# A minibinder against a DNA primase

An aspartate just ahead of a short helix marks this site on a DNA primase from Pseudomonadota, with hydrophobic side chains close by. The binder is a 92-residue miniprotein that presents a β-sheet to it. All structures and binding effects described here come from computation, not measurement.

Target sequence: MNKSVNRFKSGFNAALLPSAAQYYRKQGLILKGGGEWKSAICPFHPDTKPSLRLRLDSGSFKCMACGAHGGDIVAFHMKRYNLDFVSAVKELGAWRHG

Starting binder: DEEEFFKRLKEELEKLKEKEGIDMEIEDLNNAISVMTEDGLGMYVYNEDDEPVIVIIKYLDGKPILEEEIRKKFKIEEIVEKFKKAVKKARQ

Co-folded model of the target and the binder:
């Protein structure tokens, strides 16, 4: 079991992240568009137009109105809820407890 | 000192972006540095127990894969060089 230290270490496990599609729909975003970039109403500012652009492959997002952006759902979660990295990935279910 | 470490790390990654022409976004996010390239290579550098942890994530067909996790004390130059090598590998 000693060689299992890496297997049982507490830490981030990217394989446990939800898909971007799963995550963004759980966030209550109504995704529009059929292309690579979807559109949604931005949760980072008062928004009445779907100014948030996001991709479902990595979860990259950018609001064309307020400039909020990030590279994946972890960045989105950190920004939306003002969390540090560890707290965000724990909430996303991607922290393996040893 | 942690705040200064991440500030300097972000500055060096911005220099790498300009020097190498890498299409990427670099952010300072709540005591972490977040990097994402247009090709779906990501890096997070965050502190755990006063030591930096580096995770490099590759997104393949929308699925995140942990490419590397490093729990050593690194100088900023070593982090930048490791990320640069990962970018070059991903381009091949």
């Amino acid at each position: 079991m000693n060689k299992s230290v890496n297997r049982f270490k507490s830490g981030f496990n990217a394989a446990l992240l939800p898909s971007a599609a799963q995550y963004y729909r759980k966030q209550g975003l109504i995704l529009k568009g059929g292309g690579e970039w979807k559109s949604a109403i931005c949760p980072f500012h008062p928004d009445t137009k779907p100014s948030l652009r996001l991709r479902l492959d990595s979860g990259s997002f950018k609001c064309m109105a307020c400039g909020a952006h990030g590279g994946d759902i972890v960045a989105f979660h950190m920004k939306r809820y003002n969390l540090d990295f560890v707290s965000a990935v724990k909430e996303l279910g991607a922290w393996r407890h040893g | 000192d942690e705040e200064e470490f991440f500030k300097r790390l972000k500055e060096e990654l911005e220099k790498l972006k300009e020097k190498e022409g890498i299409d990427m976004e670099i952010e300072d996010l709540n005591n972490a540095i977040s990097v994402m390239t247009e090709d779906g290579l990501g890096m997070y550098v965050y502190n755990e127990d006063d030591e930096p942890v580096i995770v490099i994530i590759k997104y393949l067909d929308g699925k995140p894969i942990l490419e590397e996790e490093i729990r050593k004390k690194f100088k900023i130059e070593e982090i930048v060089e490791k990320f640069k090598k990962a970018v070059k590998k991903a381009r091949q």

Each round mutates the reference, meaning the best binder so far, and is compared with it.

## The sheet facing target D72

Round 1. In the event of M36I/Y44D, predicted affinity falls sharply, and no reliable pose emerges. In the reference, binder M36 on strand 2 rests against target G71 and D72. Binder Y44 on strand 3 hydrogen-bonds to target D72 and the A75 backbone while packing against V74 and F85. An aspartate there removes the ring and would face a like charge, a plausible cause, though M36I may contribute.

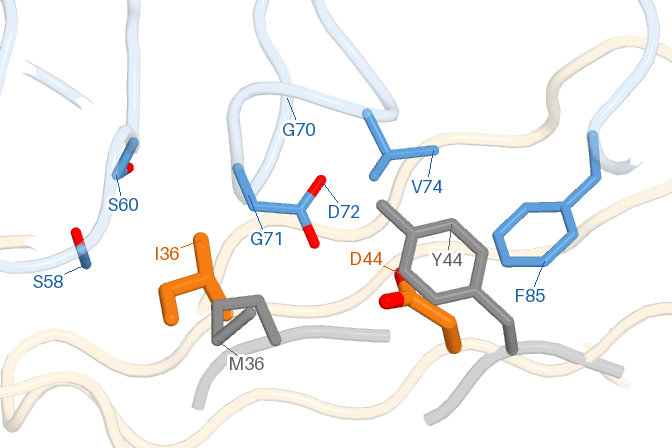
Y44D and M36I near target G71, D72, V74 and F85, with old side chains gray, new ones orange and target residues blue. Each close-up shows one of several predicted models, with close polar atoms joined by dashes; the text goes by what most predictions agree on, which may be fewer bonds.

Round 2. Should the binder carry E27R/Y44P/I65L, its predicted affinity drops steeply, again without a dependable pose. Binder E27 on strand 1 contacts target H69 and forms a salt bridge with K79, which arginine would repel. Proline lacks the tyrosine's hydroxyl and suits strands poorly. Binder I65 only grazes target A14 to begin with.

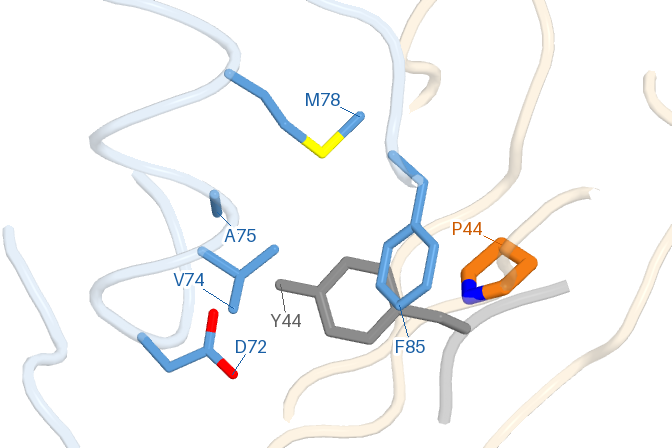
Y44P, laid onto the reference pose, beside target D72, V74, A75, M78 and F85.

Round 3. The L29G/Y44M variant shows greatly reduced predicted binding, and its placement is uncertain. Glycine removes the strand 1 side chain that covers target A75, M78 and K79. Methionine keeps binder position 44 hydrophobic but cannot reproduce the tyrosine's hydrogen bonds. Either loss could matter.

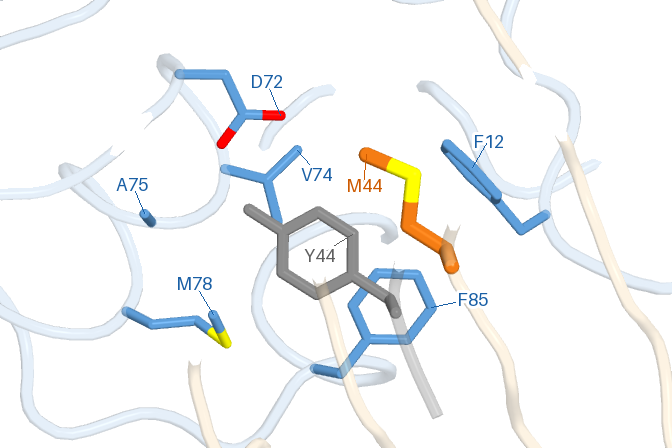
Y44M among target F12, D72, V74, A75, M78 and F85.

## Across the sheet and its loops

Round 4. The I56L/F74P variant is predicted to engage the target more strongly than the reference does. Neither position, on strand 4 and in a loop respectively, holds a steady contact before or after, so the interface does not explain the gain. An effect on the binder's own fold is possible. Both mutations are carried forward.

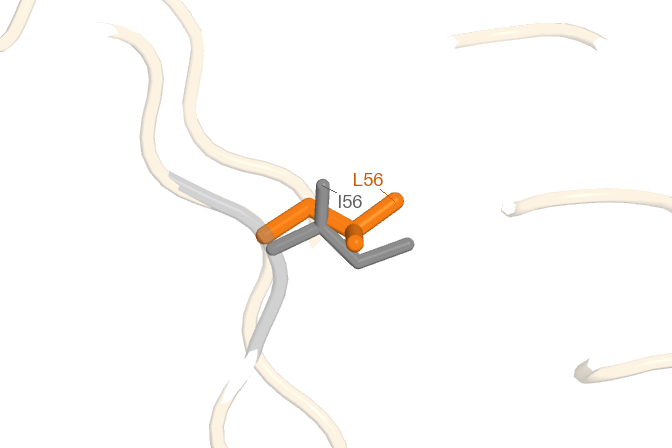
I56L, with no target residue close enough to draw.

Round 5. With L29A/E48D/Y59A in place, the binder is predicted to underperform the reference by a wide margin. Binder A29 only brushes target M78, and D48 loses most of the glutamate's packing on target W95. On strand 4, binder Y59 packs against target S58 and hydrogen-bonds to D72, whereas alanine reaches neither. The pose shifts, suggesting that these larger side chains together help seat the sheet.

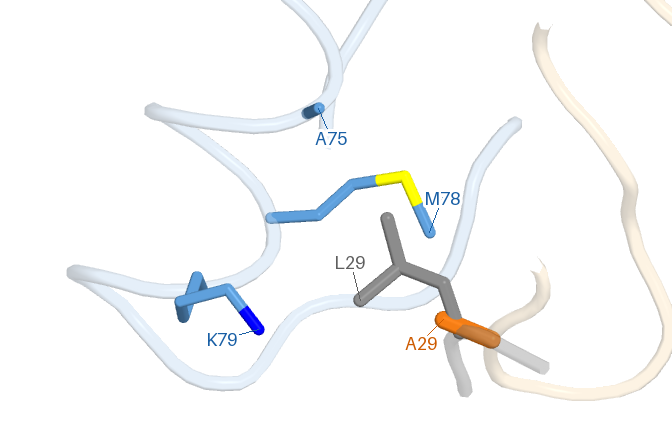
L29A opposite target A75, M78 and K79.

Round 6. In models of the complex, the M36T/Y44M/Y46V variant binds far less favorably and has no trustworthy pose. Besides the side chains facing target D72, it replaces binder Y46, whose ring lies against target F85 and V86. Smaller residues probably leave this surface poorly covered.

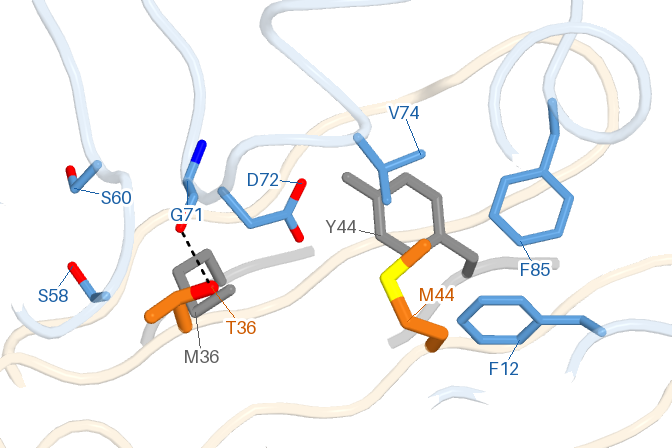
Y44M and M36T near target F12, G71, D72, V74 and F85.

Round 7. In the event of E48K/K63S/E67N, affinity is expected to decrease substantially. Binder K48 keeps contact with target W95 and adds S10 and G11, while positions 63 and 67 on strand 5 make little or no contact either way. Elsewhere, binder L29 leaves target A75 and K79 as N30 gains contacts with D84 and F85. That may be a poor trade, but the contacts give no clear cause.

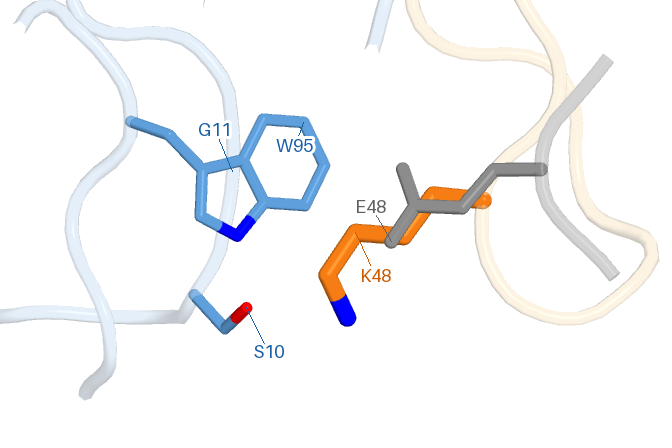
E48K beside target S10, G11 and W95.

Round 8. Should the binder carry L29Y/Y44K/Y59W, its predicted affinity falls. Binder Y29 retains only target M78. Binder K44 forms a salt bridge with target D72 but gives up V74 and the A75 backbone. Binder W59 reaches target L17 and I73 but loses the hydrogen bond to D72. The pose shifts, and the new charge pair and extra bulk apparently fail to repay these losses.

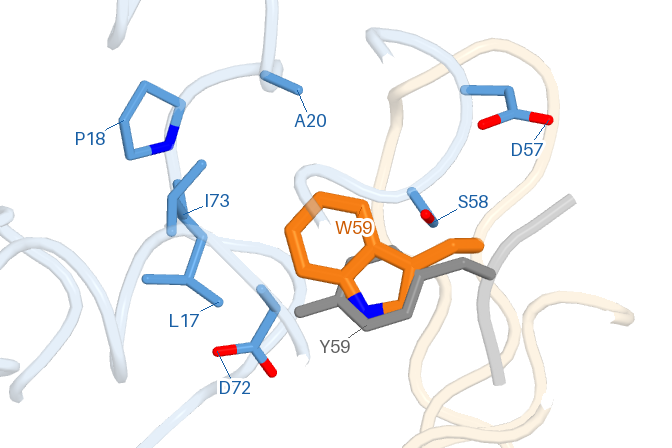
Y59W among target L17, S58, D72 and I73.

Round 9. The E69R/R71V variant shows reduced predicted binding. Both positions lie on strand 5, where 69 has no steady contact in either form and valine loses the arginine's light touch on target S10 and G11. Binder N30, in the loop after strand 1, also loses its hydrogen bonds to the target M78 and L83 backbone, so the effect may be indirect.

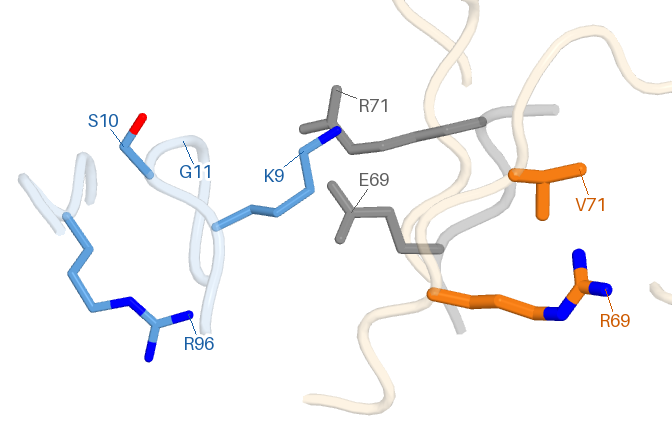
E69R and R71V near target K9, S10, G11 and R96.

## Strand 1 and the loop that follows

Round 10. The E27Y/N30M variant is predicted to engage the target much less strongly than the reference does. Tyrosine gives up the salt bridge with target K79 for a glancing contact with H69. Methionine cannot replace the asparagine's hydrogen bonds to the target M78 and L83 backbone, and merely skims D84. This end of the target helix seems to suit a small polar partner.

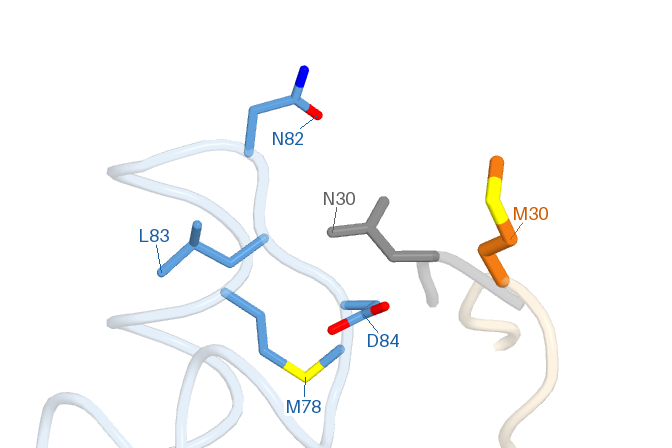
N30M near target M78, N82, L83 and D84.

Round 11. With E25D/N31G in place, the binder is predicted to outperform the reference. Binder E25 hardly meets target H69, whereas the shorter aspartate hydrogen-bonds to it. Position 31 makes no steady contact, although glycine may ease the turn of the loop. The new bond is a likely contributor, and both mutations are kept.

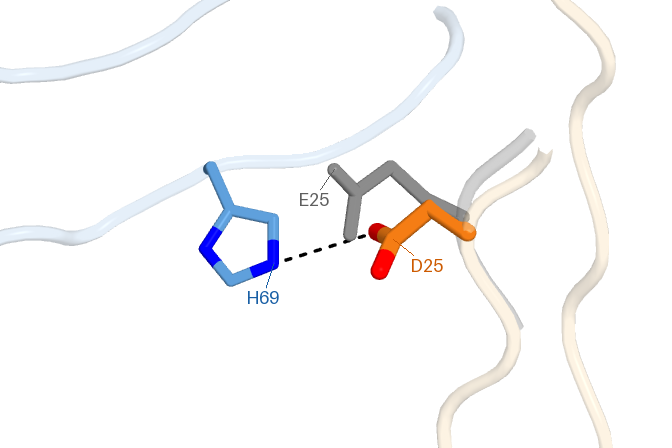
E25D beside target H69.

Round 12. In models of the complex, the E27A/E48S/I54L variant binds less favorably than the reference. Alanine removes the salt bridge with target K79, and serine loses the packing on target W95. Binder position 54 stays out of contact, while binder N30 loses its bond to the target M78 backbone.

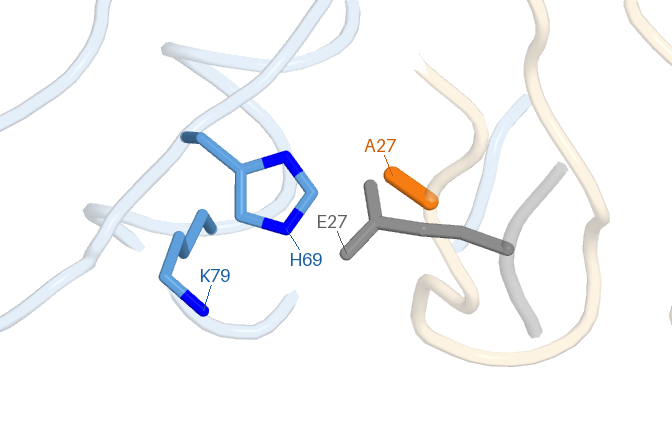
E27A near target H69 and K79.

Round 13. In the event of E27A/E48S alone, predicted affinity also decreases, so the previous loss does not require I54L. The contacts with target K79 and W95 disappear again. The pose also shifts, taking binder N30 toward target D84 and F85. The two mutations' shares remain unresolved.

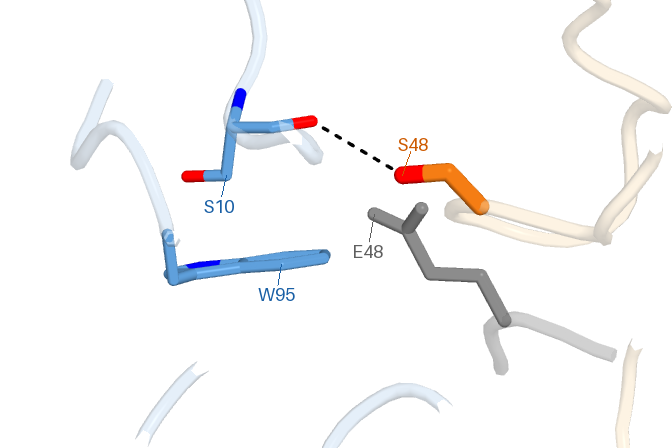
E48S near target S10 and W95.

## Strand 1 and positions elsewhere in the binder

Round 14. Should the binder carry D28I/K82R, its predicted affinity holds about steady. Neither position, on strand 1 and helix 2 respectively, has a lasting target contact. Elsewhere, binder E38 gains a salt bridge with target R55 while binder E48 leaves target W95. The reference stays unchanged.

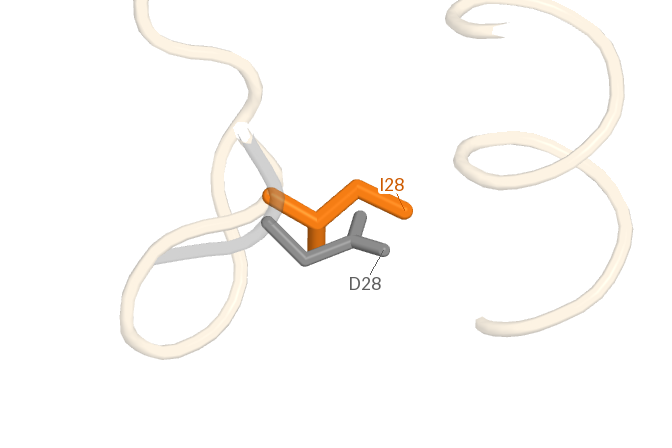
D28I, with no target residue within drawing range.

Round 15. The Y44F/E48S/P52K variant shows severely reduced predicted binding, with no reliable pose. Phenylalanine keeps the ring but lacks the hydroxyl that bonds to target D72 and the A75 backbone. That points to the hydroxyl, although E48S also features in earlier losses and replacing the non-contacting binder P52 could disturb the fold.

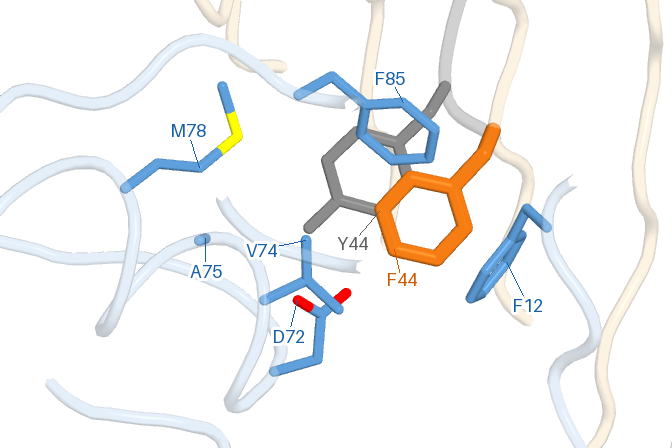
Y44F among target D72, V74, A75, M78 and F85.

Round 16. The E27P/M36T variant is predicted to engage the target far less strongly than the reference does. Proline trades the salt bridge with target K79 for packing on H69 and G70, and may distort strand 1. Threonine hydrogen-bonds to the target G71 backbone but no longer covers D72. Binder N30 also loses its hold on target M78 and L83.

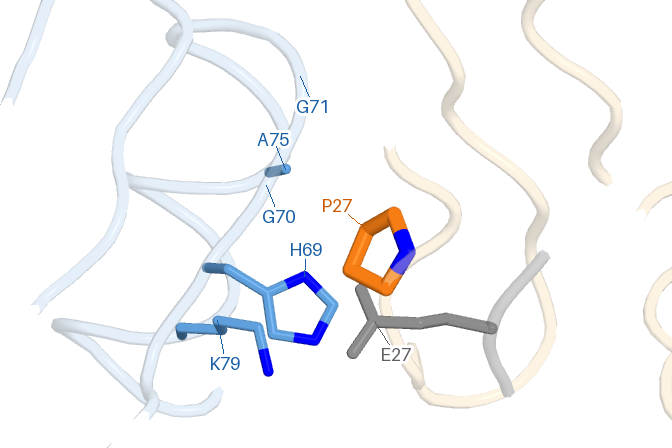
E27P near target H69, G70 and K79.

Round 17. With E27A/D28I/K72M in place, the binder is predicted to outperform the reference. The salt bridge with target K79 goes, and binder positions 28 and 72 make no steady contact. Binder D25 now packs against target H69 and G70, and binder N30 switches its hydrogen bonding to the target N82 backbone. The salt bridge is therefore dispensable here, which casts suspicion on E48S in rounds 12 and 13, though D28I/K72M may be compensating. All three mutations are kept.

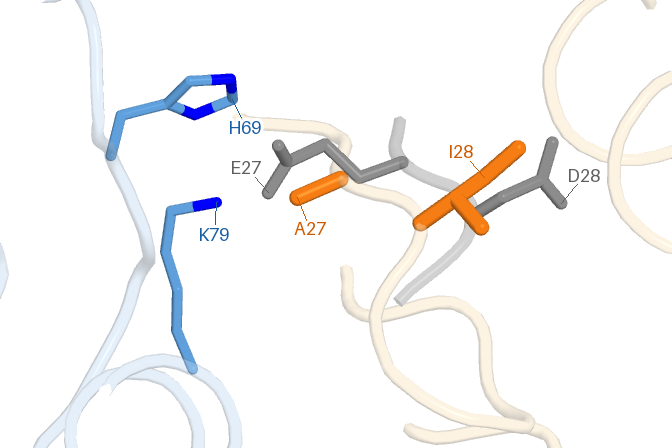
E27A and D28I with target H69 and K79.

## What the site favors

The best design overall is the round 17 variant, which carries E25D/E27A/D28I/N31G/I56L/K72M/F74P. It has a confidently modelled interface and is predicted to bind far better than the start.

Final binder: DEEEFFKRLKEELEKLKEKEGIDMDIAILNGAISVMTEDGLGMYVYNEDDEPVIVLIKYLDGKPILEEEIRMKPKIEEIVEKFKKAVKKARQ

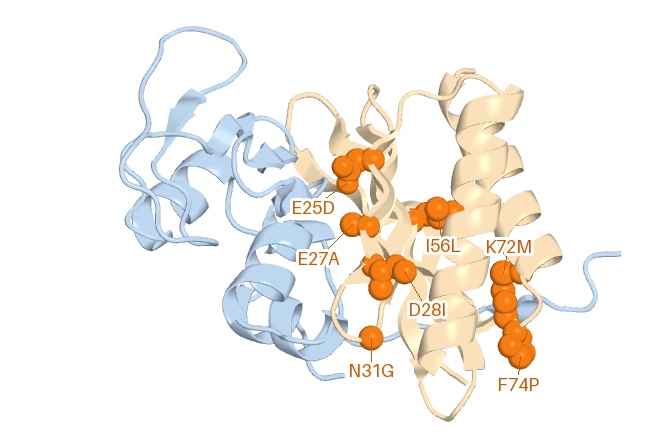
The final complex, with the target pale blue, the binder pale orange and side chains that differ from the start as orange spheres.

The predictions favor tyrosines at binder positions 44 and 59, each offering a hydroxyl to target D72 and a ring for packing. Hydrophobic support comes from binder L29 on target A75 and M78, M36 on G71 and D72, and Y46 on F85 and V86. Binder V55, I57 and L66 cover target F12.

At the edges, the models favor short polar side chains: binder D25 for target H69, and binder N30 for the backbone around target N82. Binder E68 and R71 engage the target's N-terminal segment through a salt bridge with R7 and a backbone hydrogen bond with N6. Binder position 27 need not be charged.

Every variant that replaces binder L29, N30, M36, Y44, Y46, E48 or Y59 is predicted to bind less well, although none tests a mutation alone. The predictions thus argue against shrinking the central side chains, removing the tyrosine hydroxyls or putting proline into the contacting strands.